The starting design was a 66-residue minibinder that lay with its first and third helices against dephospho-CoA kinase from a Bacteroidales bacterium. All structures and binding outcomes described here were computed, not measured.

Target sequence: MVRIALTGGIGTGKTHLSKHFVEMGIPVFYADEEAKKLYSEPEVIRFFSSTFGDVVISDGKIDFKKLSSLIFSDENARIRVNQYIHPLLFERFYQWEEKQKCNIIMMESAIVFEAGLEHHFDKIIVVDSSMEVRLERIRKKYPHWSDEEIQKRIATQLPQEEKCMRADLILKN

Starting binder: GIDYANPTIDDFFRLFGQLFPLIEAGDDEGADRKERELRRIFAPDPDLSLLFSILHRIVRKQYAQQ

On the binder's helix 1, Phe13, Phe16 and Phe20 gathered around target Met24, while Asp10 hydrogen-bonded to target His16 and His20. On helix 3, Leu51 and Leu55 met target Phe21, and Asp47 and Leu50 lay along the target strand carrying Leu169 and Ile170. Each step changed the binder and was compared with the reference, the best design up to that point.

## Step 1: I58H

The binder's Ile58, on helix 3, rested against target Ile26 and Ile104. When it came to I58H, predicted binding got much better, and the variant became the reference.

Histidine kept both contacts and added a hydrogen bond to the backbone of target Met24. Its ring can pack and hydrogen-bond at once, which probably suited this edge of the hydrophobic patch.

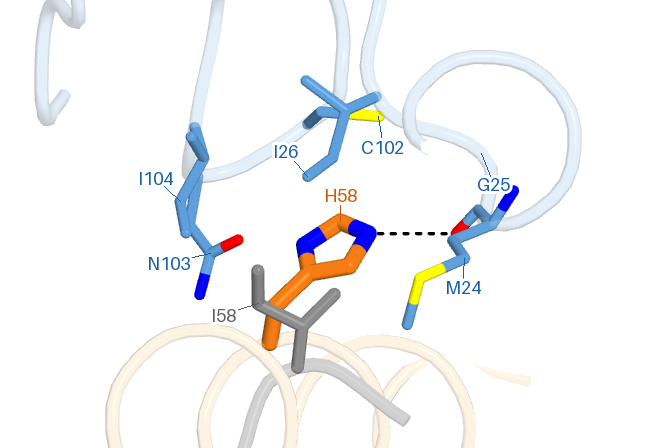
I58H near target Met24, Ile26 and Ile104, with the old side chain in gray, the new one in orange and the target's residues in blue. Dashes in these pictures mark polar contacts in a single prediction; the discussion ignores those that don't recur across predictions.

## Step 2: I54M, L55W and H58Y

On helix 3, Ile54 grazed target Ile4, Ile104 and Leu169, Leu55 packed against target Phe21 and Met24, and His58 held its new position. The triple variant's engagement with the target likely faded.

Trp55 took over the hydrogen bond to the target Met24 backbone but left Phe21. Met54 settled on target Ile4, Tyr58 shifted toward target Val2, and the binder's Asp10 lost its bond to target His20. Despite fresh contacts elsewhere, the larger side chains may have unsettled the fit.

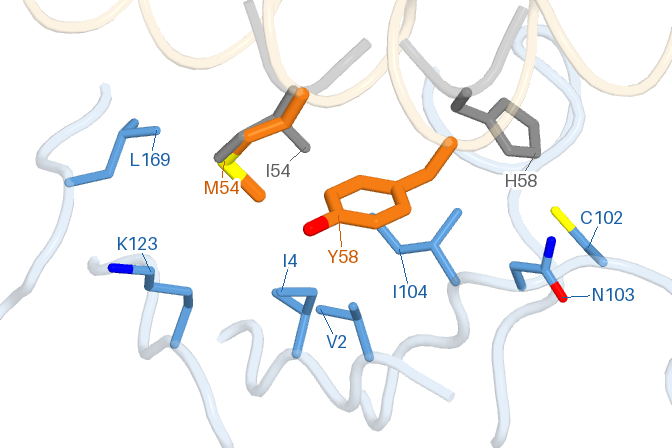
H58Y and I54M near target Val2, Ile4 and Ile104.

## Step 3: D47N

Asp47, on helix 3, touched target Leu169 and Ile170 and hydrogen-bonded to the latter's backbone. With D47N in place, computed binding stayed about level, and the reference was retained.

Asparagine preserved the backbone bond, suggesting that a short polar side chain mattered more here than a negative charge.

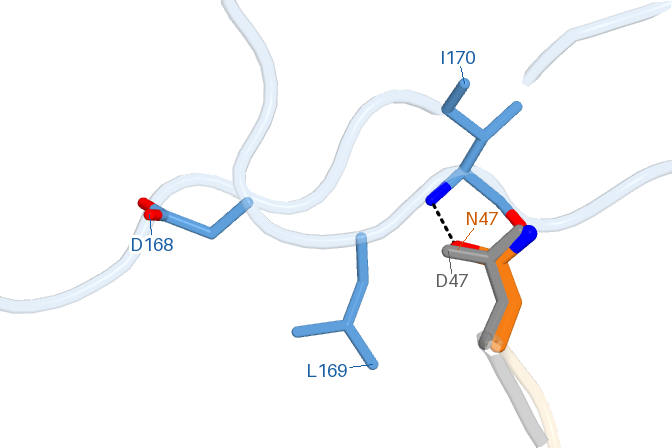
D47N beside target Leu169 and Ile170.

## Step 4: I54R

This replacement put arginine where Ile54 lightly brushed the target's strands. Set against I54R, the reference was predicted to be the better binder.

The binder adopted a different pose, with Arg54 against target His20, Phe21 and Met24. A long, charged side chain was probably hard to accommodate over the original nonpolar surface.

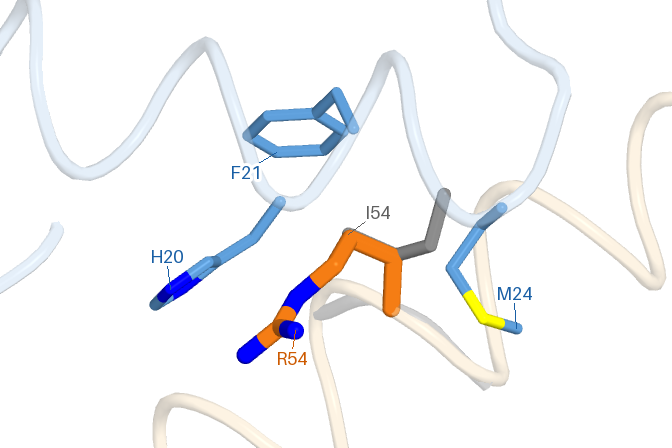
I54R near target His20, Phe21 and Met24, with the old binder laid onto the new pose.

## Step 5: F13S

Phe13, on helix 1, nestled against target His20, Phe21 and Met24. What F13S did to modelled binding was weaken it severely.

No reliable pose emerged. Small, polar serine presumably could not fill the space or bury the surface that the aromatic ring had.

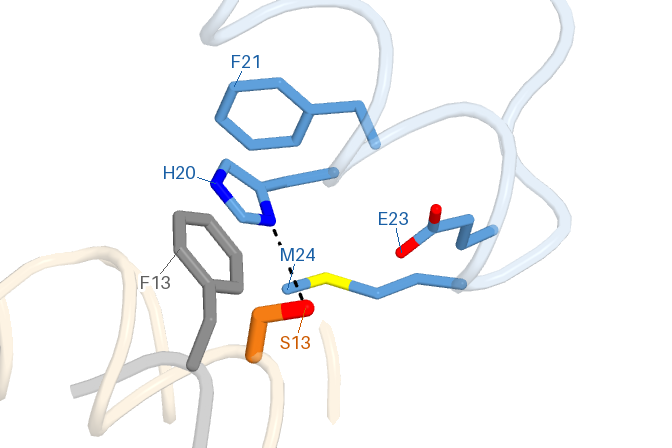
F13S with target His20, Phe21 and Met24.

## Step 6: F13T, F16M and V59S

Phe13 changed along with two binder residues facing target Met24: Phe16, which packed against it from helix 1, and Val59, which skimmed it from helix 3. Compared with the reference, the trio was predicted to reduce affinity sharply.

The pose shifted, taking Thr13 to target Lys123, Asp168 and Leu169, and Met16 to Leu169 as well. Ser59 found no lasting partner. Losing Phe13 could explain this, though the other replacements may have contributed.

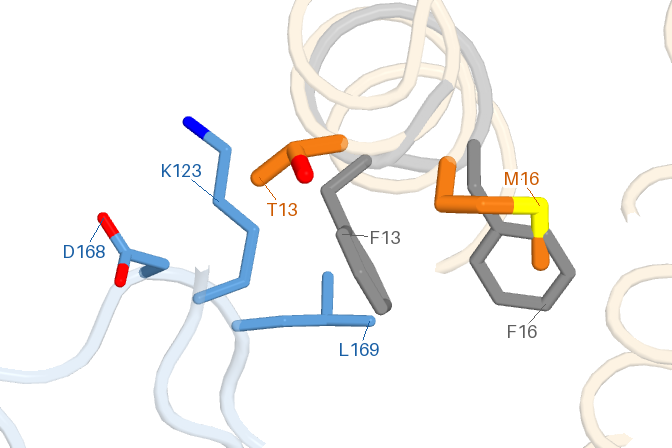
F13T and F16M near target Lys123, Asp168 and Leu169, with the old binder laid onto the new pose.

## Step 7: D10F, D47E and I54V

Asp10 bonded to target His20, Asp47 bonded to the target Ile170 backbone, and Ile54 made only glancing contact. When it came to this combination, predicted binding got far worse.

The variant had no dependable placement. Phenylalanine cannot make aspartate's side-chain hydrogen bonds, and glutamate may have overreached the strand, but the individual effects could not be separated.

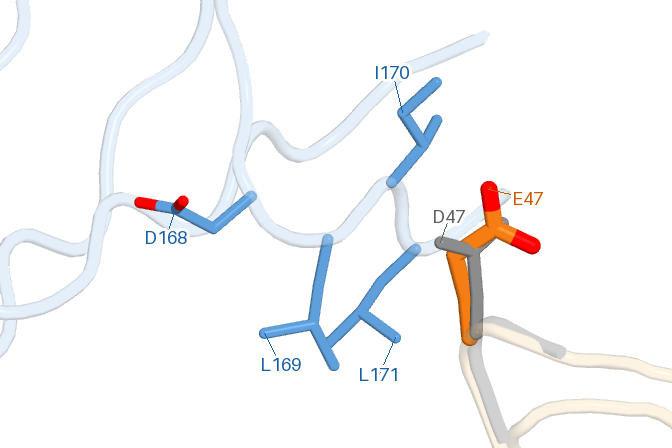
D47E near target Leu169 and Ile170, with the variant laid onto the earlier design's pose.

## Step 8: D10V, F13I and L55I

These replacements affected Asp10's bond to target His20 and the packing of Phe13 and Leu55 around target Phe21 and Met24. The variant's engagement with the target likely fell away steeply.

Again, no convincing pose appeared. All three newcomers branch close to the backbone, which suits helices less well, and being hydrophobic was apparently not enough.

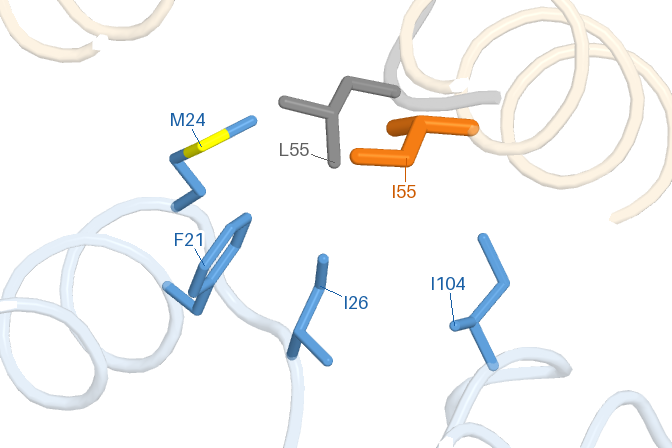
L55I with target Phe21, Met24, Ile26 and Ile104.

## Step 9: F16Y

This step added a hydroxyl to Phe16, which leaned on target Met24. With F16Y in place, computed binding fell.

Tyr16 still touched that methionine, but the binder's His58 lost its bond to the target backbone. The hydroxyl may have nudged the packing without finding a partner of its own.

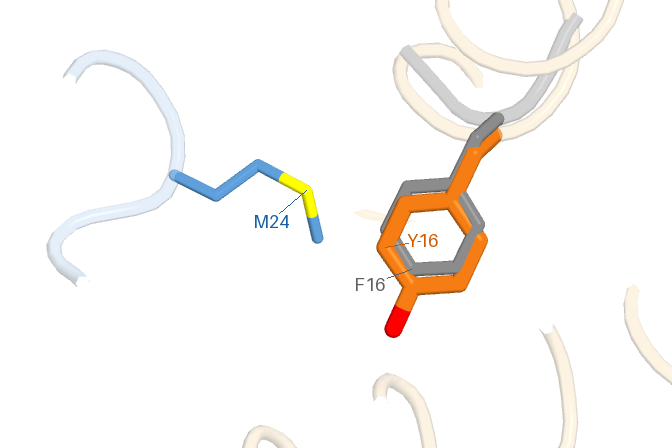
F16Y beside target Met24.

## Step 10: I54Y, K61L and Q62W

Along helix 3, Ile54 sat loosely over the target's strands, Lys61 lay against target Asn103, and Gln62 brushed target Met24 and Gly25. The reference was expected to outperform this variant as a binder by a wide margin.

Tyr54 reached target Lys123 and Leu169, but Leu61 hardly met Asn103 and Trp62 made no stable contact. The added hydrophobic bulk seemed to find little to bury itself against.

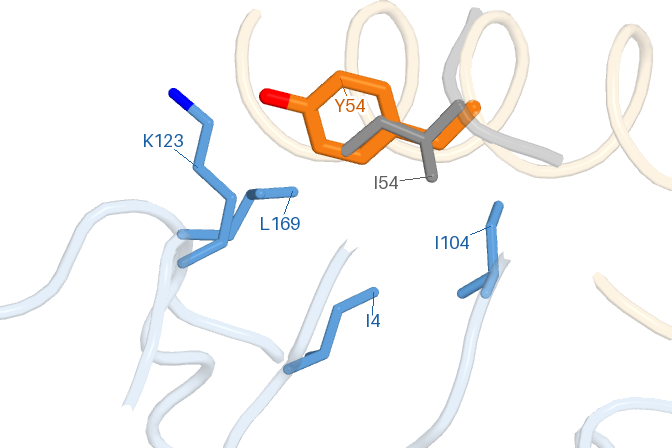
I54Y near target Ile4, Ile104, Lys123 and Leu169.

## Step 11: H58Q

His58 packed against target Ile26 and Ile104 and bonded to the Met24 backbone. What H58Q did to predicted binding was weaken it.

Gln58 touched target Val2 and Ile104, giving up both Ile26 and the hydrogen bond. Polarity alone appeared insufficient, so histidine's compact ring probably mattered too.

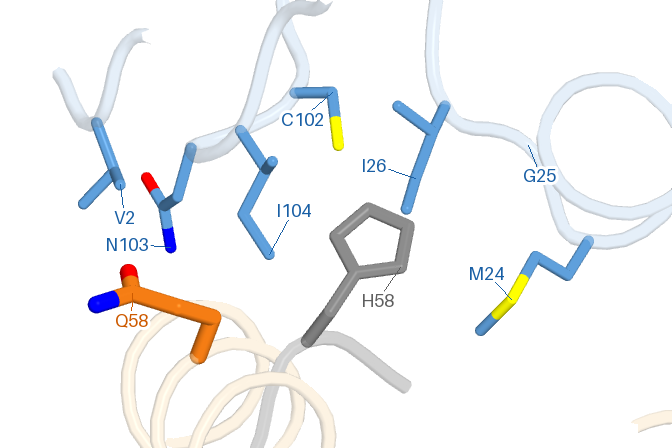
H58Q near target Val2, Met24, Ile26 and Ile104.

## Step 12: K61Q

Here Lys61, which rested on target Asn103, changed alone. K61Q was predicted to roughly preserve the reference's affinity, and it was not carried forward.

Gln61 only grazed the asparagine, so that peripheral contact probably contributed little.

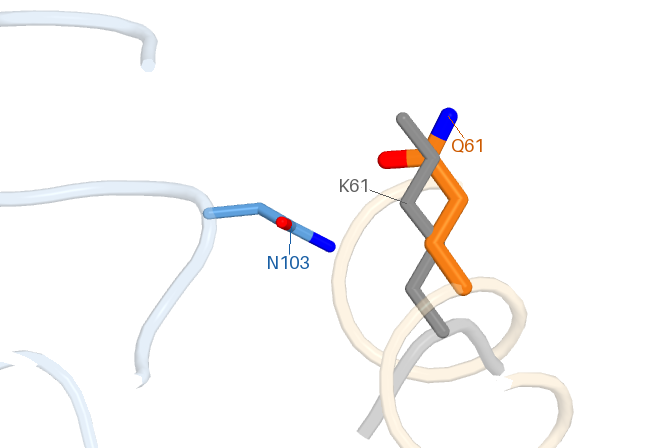
K61Q beside target Asn103.

## Step 13: I9P and G17R

On helix 1, Ile9 touched target Leu17, Leu171 and Asn173, while Gly17 had no regular partner. When it came to I9P with G17R, modelled binding got better, and both entered the reference.

Pro9 kept those contacts and added target Lys172, while Arg17 formed a salt bridge with target Glu23. Proline is often comfortable at the start of a helix, and arginine supplied a complementary charge. Either or both could have helped.

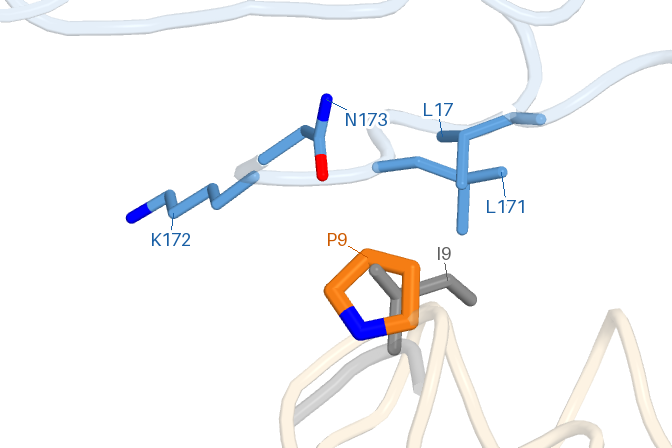
I9P near target Leu17, Leu171, Lys172 and Asn173.

## Step 14: A5E, F20L and V59F

Ala5, in a binder loop, and Val59, on helix 3, had no steady hold on the target, while Phe20, on helix 1, packed against target Met24. This variant's engagement with the target likely intensified, making it the new reference.

Phe59 covered target Met24 and Ile26, Leu20 stayed on Met24, and Glu5 remained unengaged. The binder's His58 lost target Ile26 and its backbone hydrogen bond, and Pro9 lost target Asn173. The new aromatic packing plausibly compensated, although it was never tested alone.

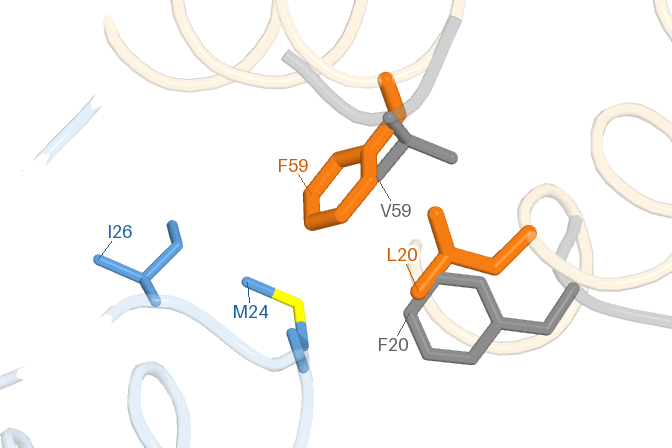
V59F and F20L near target Met24 and Ile26.

## Step 15: L51A and I54S

On helix 3, Leu51 sat among target Phe21, Leu169 and Leu171, and Ile54 just reached target Ile4, Ile104 and Lys123. With both replacements in place, computed binding plunged.

No trustworthy pose was found. Shrinking both side chains probably hollowed out the hydrophobic face, with the better-connected Leu51 the likelier loss.

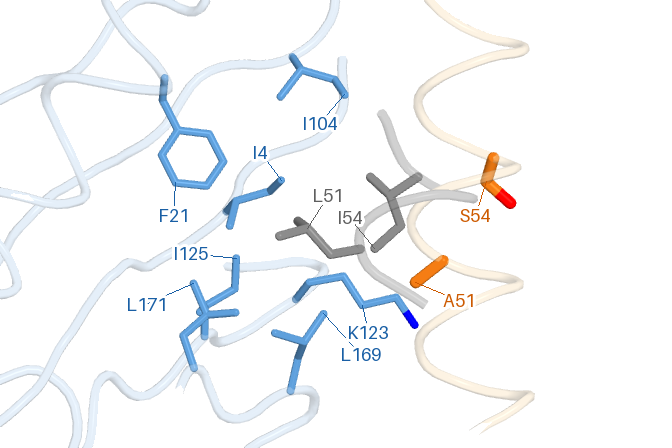
L51A and I54S near target Phe21, Ile104, Leu169 and Leu171, with the variant laid onto the earlier design's pose.

## Step 16: D10G

Asp10, on helix 1, hydrogen-bonded to target His16 and His20. Against D10G, the reference was predicted to be the better binder.

Gly10 made no persistent contact. The binder's Arg17 also lost a hydrogen bond to target His20, and Phe13 replaced Pro9 against target Leu17. Both the missing bonds and glycine's flexibility could have loosened the helix's grip.

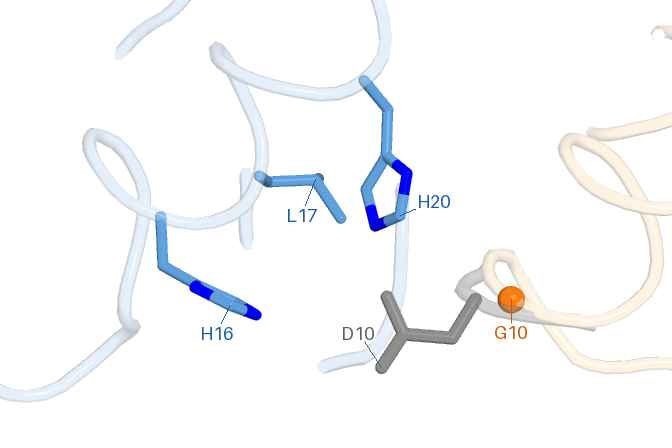
D10G near target His16, Leu17 and His20.

## What the target wants

The best design came from step 14 and carried A5E, I9P, G17R, F20L, I58H and V59F. It had a confidently modelled interface and was predicted to bind far better than the start.

Final binder: GIDYENPTPDDFFRLFRQLLPLIEAGDDEGADRKERELRRIFAPDPDLSLLFSILHRHFRKQYAQQ

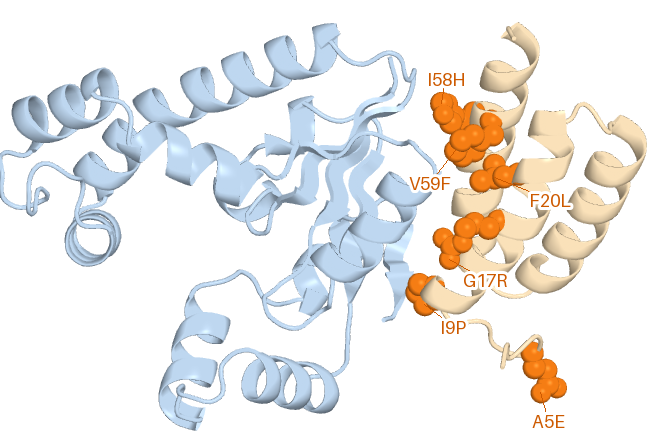
The final complex, with the target in pale blue, the binder in pale orange and the side chains that differ from the start as orange spheres.

The predictions favored a hydrophobic center around target Phe21 and Met24. The binder's Phe13 had the clearest support, joined by Phe16 and the leucines at 51 and 55. Leu20 and Phe59 completed that cluster and Pro9 packed near the target's C-terminus, though all three arrived in combinations.

Around the center, the predictions favored well-placed polar groups: Asp10 for target His16 and His20, aspartate or asparagine at 47 for the target Ile170 backbone, and possibly Arg17 for target Glu23. Histidine did best at 58, beside target Ile104, even though its early hydrogen bond proved dispensable. Position 61 accepted lysine or glutamine.

They argued against shrinking Phe13, adding a hydroxyl to Phe16, removing Asp10's side chain, or trimming Leu51 and Ile54 together. Ile54 also seemed best left alone despite its light contacts: arginine there was predicted to weaken binding, as was every combination that changed it.